Substitutions in a nanobody modelled against a bacterial response regulatory domain

The target is a bacterial response regulatory domain-containing protein, with this sequence: MASRSVRRKVLVVEDDEMLQELYRQLLEMLGYDSVVLGRAEEAIQALSTEAVDGVILDLVVPRETGLPVHEWIAQNRPELLRKTILASGDFTHPEIRSFTARHDVPKLVKPFGLADLSDILARLFGGPADPPGA

The starting nanobody (VHH), numbered sequentially along its chain, is: QVQLVESGGGLVQAGGSLRLSCAASGFIDSIYAMAWYRQAPGKEREWVAAIYFIGNKIKYADSVKGRFTISRDNAKNTVYLQMNSLKPEDTAVYYCYVFSLGQYWGQGTQVTVSA

This is the structural model for those sequences.
């Protein structure tokens, strides 16, 4: 039986419904599967039960979604830390600056183009898996 | 030069209708989505409706579903927001948003719905 090519899967935490759908479409275009969730509790549950290759945490200021998920990853799935991207429209906010000063994390400035997302995912994963039947 | 021009705002009585336009020009890279956000006095800016050029999807915030319709002129980077059955709660500055190589916001157009 021929082996199946499996797309890399990216979990996204984003509370803005417009941006949730944008992430789904951009990731699909780039050849990634995605799980896009609006709340930290949902994300932690998904990380507990699903294999994901990477995470995008859209940071909401104050610290109510992204940072709790990052802390959970550090404690429970530390292999994902260097594959956990922080996305923000304002990396100058004091809490985000303080966090990124203590942790070497990949950053994605919102809003980003297709090339920005493609470049950071390629750096972290080496690219998407080949499509099935290639 | 990138430009976003909103128009169509105004004063209308509850139950009435308005049609907003947003014309996007000067973009040299692909536009992936256009959307409307709104900001009422003392509130945070909130998403209202979006057209995603990738995948040809349209989405609405729950508060406007069934009352507002977003559409696109196929030949132009122009989107419209048809707002029907307007309520005083819809009073806000409405902003056009474009996702391309960056974020681009219009200057906003005021919509005021009186009781």
């Amino acid at each position: 039986m021929a082996s199946r090519s499996v797309r890399r899967k990216v979990l996204v935490v984003e509370d803005d419904e417009m941006l949730q759908e944008l992430y789904r479409q951009l990731l699909e275009m780039l050849g990634y599967d995605s799980v896009v969730l609006g709340r930290a509790e949902e994300a932690i549950q998904a990380l507990s039960t699903e294999a994901v290759d990477g995470v995008i945490l859209d940071l909401v200021v104050p610290r109510e979604t992204g940072l709790p998920v990052h802390e959970w990853i550090a404690q429970n799935r530390p292999e994902l830390l260097r594959k956990t991207i922080l996305a923000s429209g304002d990396f100058t906010h004091p809490e985000i600056r303080s966090f990124t000063a203590r942790h070497d994390v990949p950053k994605l400035v919102k809003p980003f183009g297709l090339a920005d997302l493609s470049d950071i995912l390629a750096r972290l994963f080496g690219g998407p898996a080949d499509p099935p039947g290639a | 030069q990138v430009q976003l021009v909103e128009s169509g705002g105004g004063l209308v009585q509850a139950g009435g209708s308005l049609r907003l336009s947003c014309a996007a020009s000067g973009f040299i890279d692909s536009i992936y989505a256009m959307a409307w956000y709104r900001q009422a006095p003392g509130k945070e800016r909130e998403w209202v409706a979006a057209i995603y050029f990738i995948g040809n999807k349209i989405k609405y915030a729950d508060s406007v579903k069934g009352r507002f319709t977003i559409s696109r002129d196929n030949a132009k980077n122009t989107v419209y927001l048809q707002m029907n059955s307007l309520k005083p709660e819809d009073t806000a500055v409405y902003y056009c948003y474009v996702f391309s190589l960056g974020q681009y916001w219009g200057q906003g157009t005021q919509v005021t719905v009186s009781a």

All structures and statements about binding here come from computation, and none has been measured.

Step 1 makes the substitution Phe99→Leu in the nanobody's CDR3, where the phenylalanine rests against target residues Leu22, Leu26 and Gly113. Predicted binding is much weaker than for the starting design, which remains the incumbent. No reliable bound arrangement emerges. Leucine is also hydrophobic, so the site probably needs the reach or flat face of a ring.

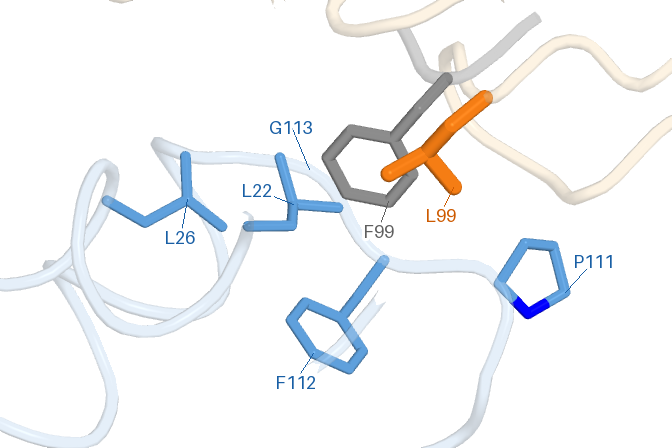
Phe99→Leu near target Leu22, Leu26 and Pro111 to Gly113, with the old side chain gray, the new one orange and target residues blue. Each close-up shows one of several predicted models, with close polar atoms joined by dashes; the description keeps to bonds found in a majority of the models.

Step 2 tests Lys59→Ala in CDR2. The lysine forms a salt bridge with target Glu21 but also lies near the like-charged target Arg24. The variant has weaker predicted binding and is dropped. Alanine keeps no steady contact, which suggests that the pairing with Glu21 is worth more than any repulsion from Arg24 costs.

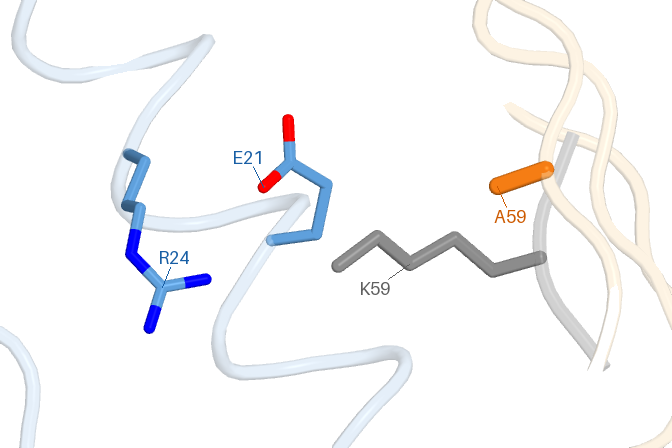
Lys59→Ala beside target Glu21 and Arg24.

Step 3, Phe99→Tyr, adds a hydroxyl to the ring that lies on target Leu22, Leu26 and Gly113. Predicted binding is stronger, and the variant becomes the incumbent. Tyr99 sits against target Leu19 and Leu22 and hydrogen-bonds to the backbone of target Phe112, plausibly anchoring the ring while preserving hydrophobic contact. Elsewhere, binder Tyr32 gains contact with target Gly113 and a hydrogen bond to the Leu114 backbone, and the backbone of binder Gly55 bonds to target Gln25. Binder Ala50 leaves target Met18, and binder Lys59 is no longer close to Arg24.

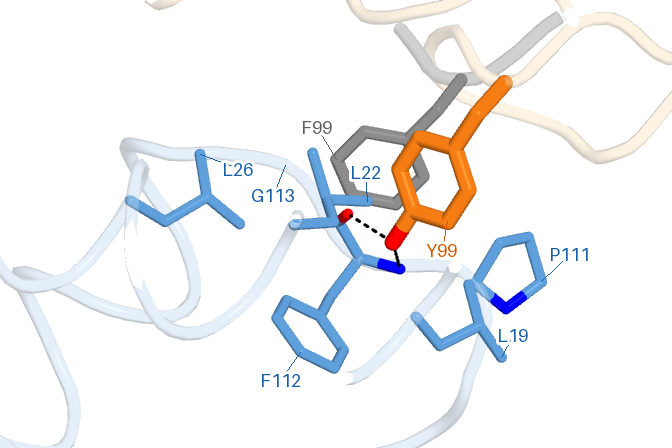
Phe99→Tyr among target Leu19, Leu22, Leu26 and Pro111 to Gly113.

In step 4 the substitution is Tyr52→Phe. This CDR2 tyrosine lies along a target helix, touching Met18, Glu21, Leu22 and Gln25 and hydrogen-bonding to the Met18 backbone. Predicted binding becomes much weaker, so the incumbent stays. The variant cannot be placed on the target with confidence. Since only the hydroxyl is removed, its hydrogen bond appears central to the interface.

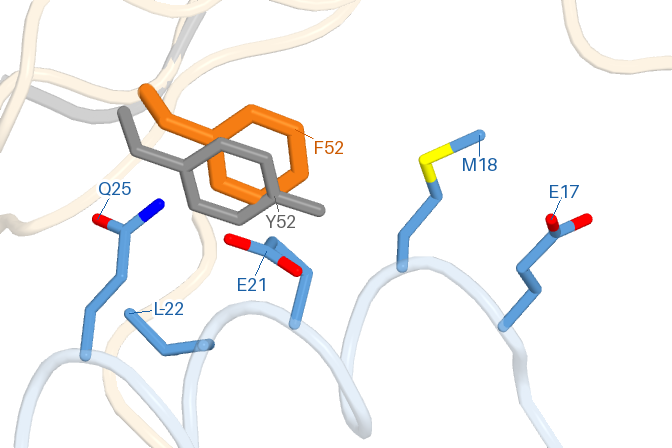
Tyr52→Phe beside target Glu17, Met18, Glu21, Leu22 and Gln25.

Step 5 tries Tyr52→Gln, replacing the same ring and its bond to target Met18 with a flexible amide. The result is much weaker predicted binding, and Tyr52 is retained. The model finds no dependable complex. Glutamine can form hydrogen bonds, but it probably lacks the length and rigid surface to do so here while covering the helix.

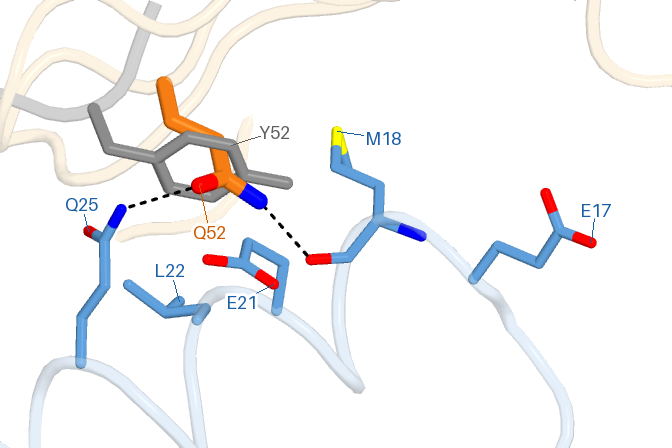
Tyr52→Gln with target Glu17, Met18, Glu21, Leu22 and Gln25.

Step 6 introduces Tyr99→Asn, where the tyrosine contacts target Leu19 and Leu22 and bonds to the Phe112 backbone. Binding is predicted to be far weaker, and the substitution is discarded. Asn99 touches only Leu22. Binder Tyr32 also loses its bond to target Leu114, and binder Gly55 and Lys57 lose their contacts with target Gln25. A short polar side chain seems unable to span this site, and the surrounding interface loosens.

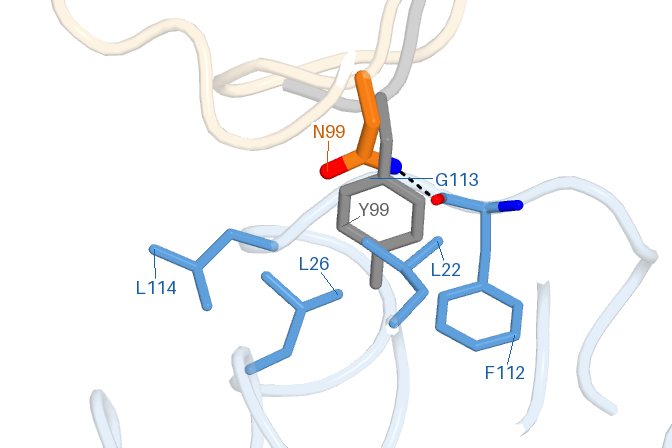
Tyr99→Asn near target Leu22, Leu26 and Phe112 to Leu114, with the old binder laid onto the new pose.

Step 7 combines Ile54→Asn in CDR2 with Ser100→Asn and Gly102→Ser in CDR3. Ile54 leans on target Gln25 and Met29, while Ser100 and Gly102 only graze target Phe112 and Pro111, respectively. Predicted binding is weaker, and none is kept. Neither asparagine holds a steady contact, and Ser102 still only brushes Pro111. Binder Phe53 takes up contact with Gln25 and Met29, while binder Gly55 loses its hydrogen bond. Losing hydrophobic surface at position 54 is a plausible cause, though the three effects cannot be separated.

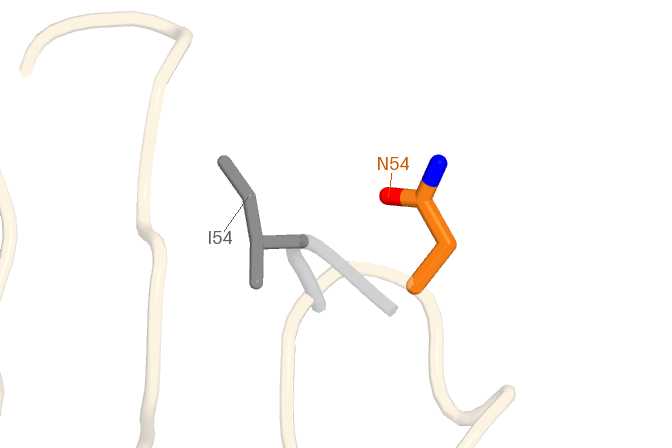
Ile54→Asn, with the old binder laid onto the new pose and no target residue close enough to draw.

Step 8 makes Ala35→Gly in CDR1 together with Ile54→His and Tyr99→Ile. Ala35 touches target Met18, Ile54 touches target Gln25 and Met29, and Tyr99 joins the target's leucines to its Phe112 backbone. This variant's predicted binding is much weaker, leaving the incumbent in place. Its position on the target is unresolved. Removing Tyr99 would fit the earlier results, but the other substitutions may contribute.

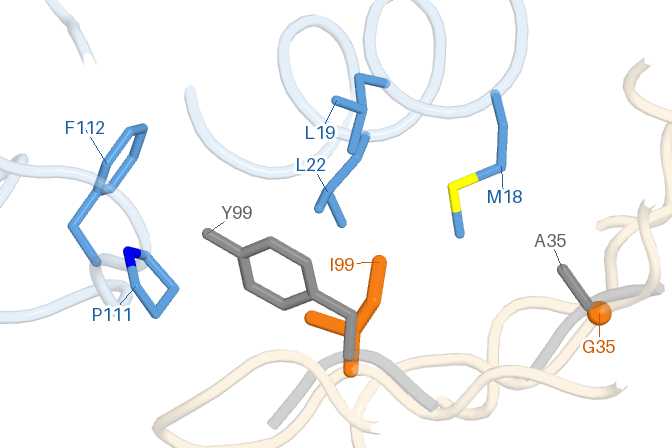
Tyr99→Ile and Ala35→Gly near target Met18, Leu19, Leu22, Pro111 and Phe112, with the variant laid onto the earlier design's pose.

Step 9 is Ala33→Ile, at a CDR1 position in only light contact with target Met18. Much weaker binding is predicted, and the alanine stays. No credible complex is obtained. The branched side chain may crowd the target or the binder's own neighbouring residues, so light contact need not mean spare room.

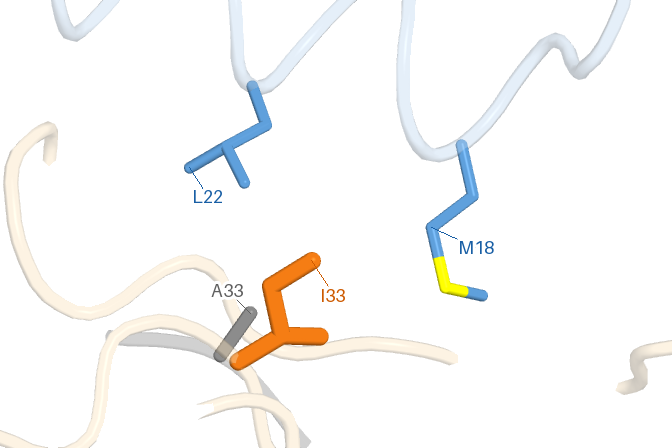
Ala33→Ile near target Met18 and Leu22.

Step 10 applies Tyr32→Gly in CDR1. The tyrosine covers target Leu26, Gly113 and Leu114 and hydrogen-bonds to the Leu114 backbone. Predicted binding weakens, and the variant is set aside. Gly32 just reaches target Leu22. Binder Ile31 gains contact with target Met29 and Leu114, and binder Lys57 shifts from target Gln25 to Glu21. Binder Gly55 loses its bond to Gln25, and binder Tyr99 leaves target Leu19. The rearrangement apparently makes up only part of what the tyrosine provided.

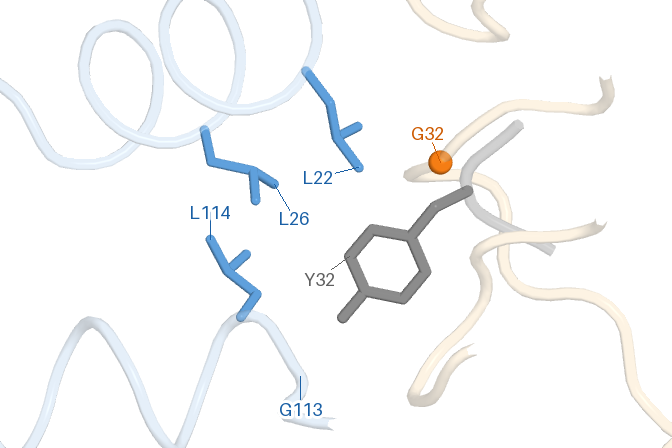
Tyr32→Gly beside target Leu22, Leu26, Gly113 and Leu114.

Step 11 tests Gln103→Phe in CDR3, where the glutamine skims target Pro111. Compared with the incumbent, predicted binding is weaker, so Gln103 remains. The phenylalanine does settle against target Lys110 and Pro111. The contacts therefore do not explain the decline, and added contact alone is an unreliable guide.

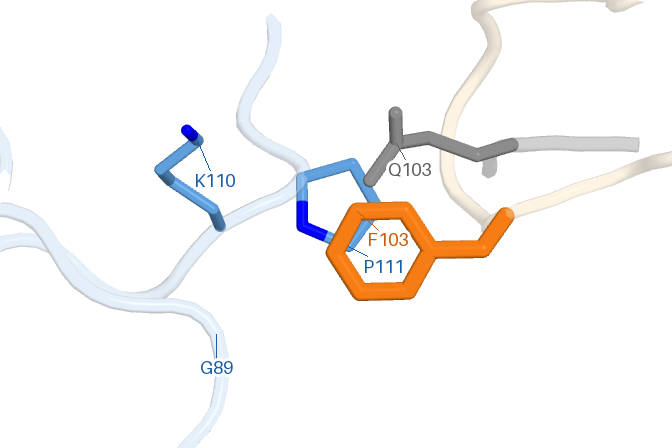
Gln103→Phe near target Gly89, Lys110 and Pro111.

In step 12, Tyr52→Val puts a small branched side chain in place of the ring that spans target Met18 to Gln25. Predicted binding is far weaker, and the incumbent is unchanged. The model gives no trustworthy placement. Valine lacks both the hydroxyl and the reach of tyrosine, which likely accounts for the loss.

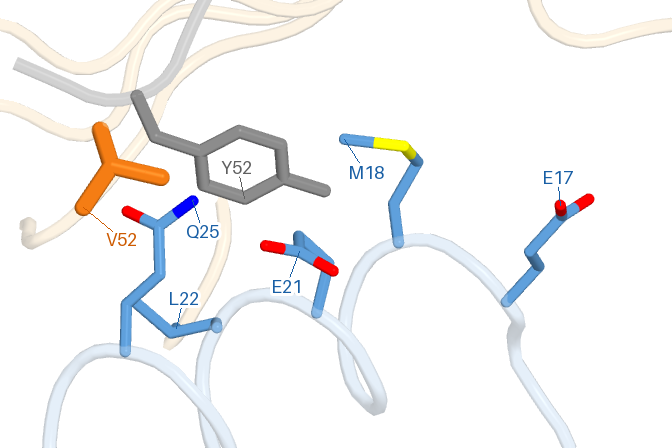
Tyr52→Val beside target Glu17, Met18, Glu21, Leu22 and Gln25.

Step 13 makes Gly55→Arg in CDR2, where the glycine's only contact is a backbone hydrogen bond to target Gln25. Stronger predicted binding makes this variant the incumbent. Arg55 lies against target Gln25 and Glu28, and the backbone bond is no longer seen. The long side chain probably helps by covering more of the helix. Its charge may also suit Glu28, although no salt bridge appears.

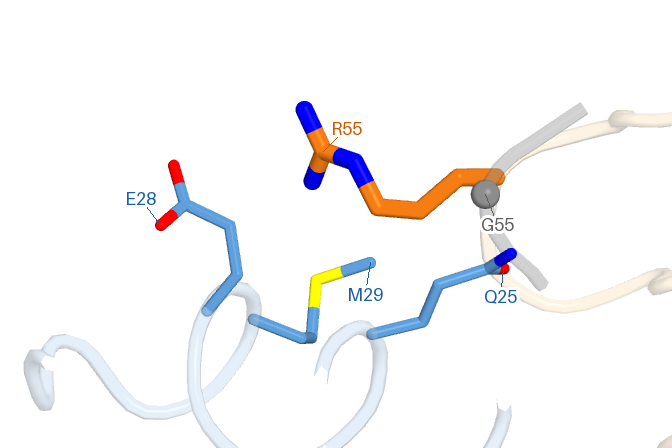
Gly55→Arg near target Gln25, Glu28 and Met29.

Step 14 combines Ile54→Leu and Lys57→Thr in CDR2 with Leu101→Asp in CDR3. In the incumbent, Ile54 contacts target Leu26 and Met29, Lys57 grazes target Glu21 and Gln25, and Leu101 grazes target Pro111 and Gly113. Predicted binding is stronger, and all three are carried forward. Leu54 reaches target Gln25, Leu26, Met29 and Leu114, Thr57 hydrogen-bonds to Gln25, and Asp101 stays at the fringe near Pro111. A better hydrophobic fit and the new bond are both plausible reasons, but no single substitution can be credited.

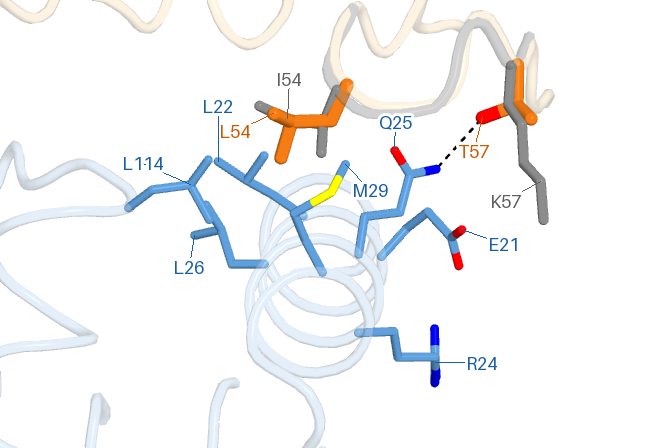
Ile54→Leu and Lys57→Thr with target Glu21, Leu22, Arg24, Gln25, Leu26, Met29 and Leu114.

Step 15 brings together Ala35→Ser, Leu54→Gly and Tyr99→His. Ala35 rests on target Met18, and Leu54 fills the patch around target Leu26 and Met29. Tyr99 contacts target Leu19, Leu22 and Pro111 and bonds to the Phe112 backbone. The combination gives much weaker predicted binding and is rejected. No bound arrangement is well supported. Each substitution makes a hydrophobic contact smaller or more polar, so any or all could be responsible.

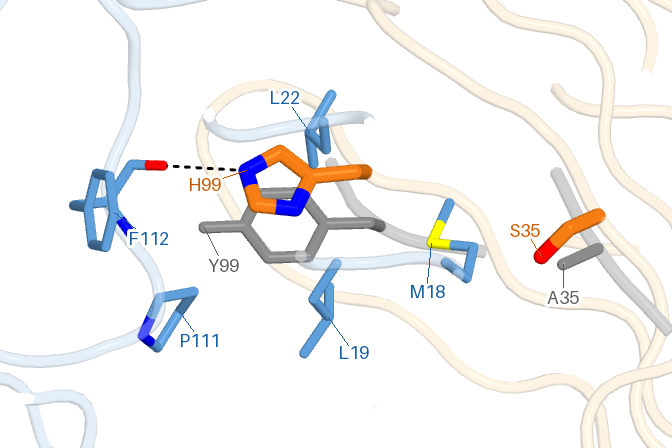
Tyr99→His and Ala35→Ser near target Met18, Leu19, Leu22, Pro111 and Phe112.

Step 16 makes Ala33→Leu, Tyr52→Lys and Thr57→Ala. Ala33 lightly touches target Met18, Tyr52 lies along the target helix and bonds to the Met18 backbone, and Thr57 bonds to target Gln25. Predicted binding is much weaker, and the incumbent stands. The complex cannot be modelled with confidence. Enlarging Ala33 and replacing Tyr52 were each unfavorable alone, so this result says little about Thr57.

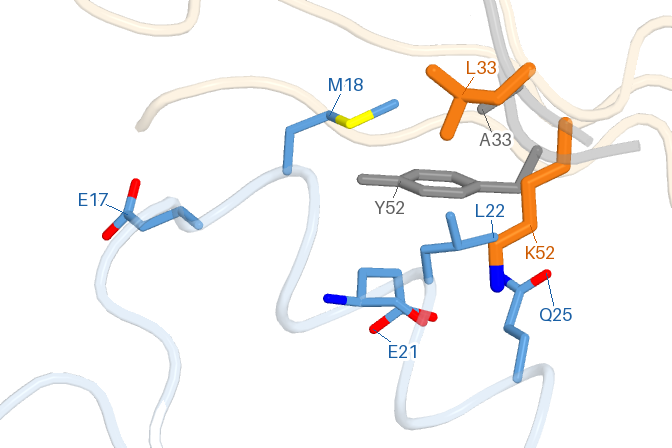
Tyr52→Lys and Ala33→Leu near target Glu17, Met18, Glu21, Leu22 and Gln25, with the variant laid onto the earlier design's pose.

Step 17 tries Tyr52→Ile, again replacing the side chain that contacts target Met18, Glu21, Leu22 and Gln25. Binding is predicted to be far weaker, and the tyrosine is kept. Ile52 still touches Leu22 and Gln25 but loses Glu21 and Met18, including the hydrogen bond. As with the other replacements here, the likely problem is that only tyrosine supplies ring and hydroxyl together.

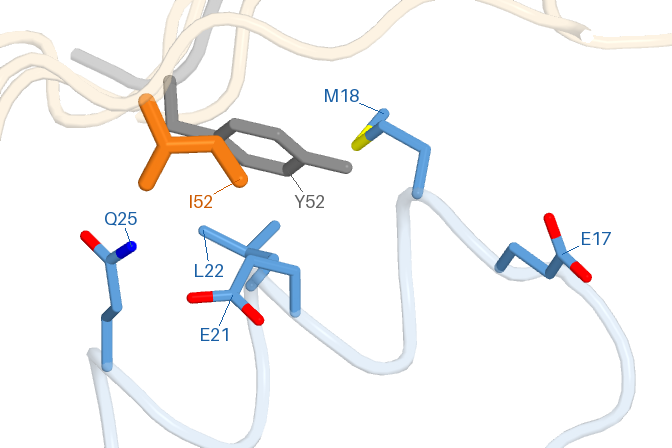
Tyr52→Ile beside target Glu17, Met18, Glu21, Leu22 and Gln25.

The best design overall is the incumbent from step 14, carrying Ile54→Leu, Gly55→Arg, Lys57→Thr, Phe99→Tyr and Leu101→Asp. Its interface is modelled with confidence, and its predicted binding is much stronger than that of the starting design. Its sequence is: QVQLVESGGGLVQAGGSLRLSCAASGFIDSIYAMAWYRQAPGKEREWVAAIYFLRNTIKYADSVKGRFTISRDNAKNTVYLQMNSLKPEDTAVYYCYVYSDGQYWGQGTQVTVSA

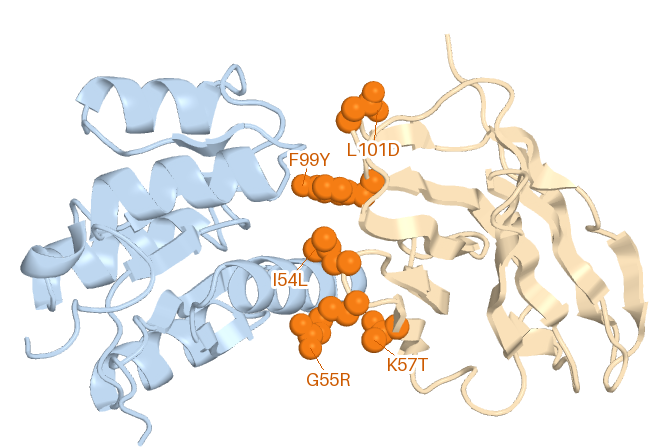
The whole final complex, with the target pale blue, the binder pale orange and side chains that differ from the start as orange spheres.

The predictions favor a binder that covers the target's helical face from Met18 to Met29 and the neighbouring stretch from Pro111 to Leu114. Three binder tyrosines carry this interface, each pairing ring contacts with a hydrogen bond to the target backbone: Tyr52 to Met18, Tyr99 to Phe112 and Tyr32 to Leu114. Position 52 tolerates none of the alternatives tried, and position 99 favors tyrosine over phenylalanine and both over smaller side chains.

Around them, the favored design has a hydrophobic leucine at 54 against target Leu26 and Met29, and a long arginine at 55 and a hydrogen-bonding threonine at 57 against target Gln25, though Leu54 and Thr57 were only introduced as part of a group. Lysine is preferred to alanine at 59, beside target Glu21, although its salt bridge is absent from the final model. Binder Ala35, Tyr37, Trp47 and Tyr97 surround target Met18, with Tyr37 also bonding to target Asp16, but none was varied alone. The predictions argue against stripping a ring or hydroxyl from the anchoring tyrosines, adding bulk at position 33, or placing phenylalanine at 103 merely to gain contact.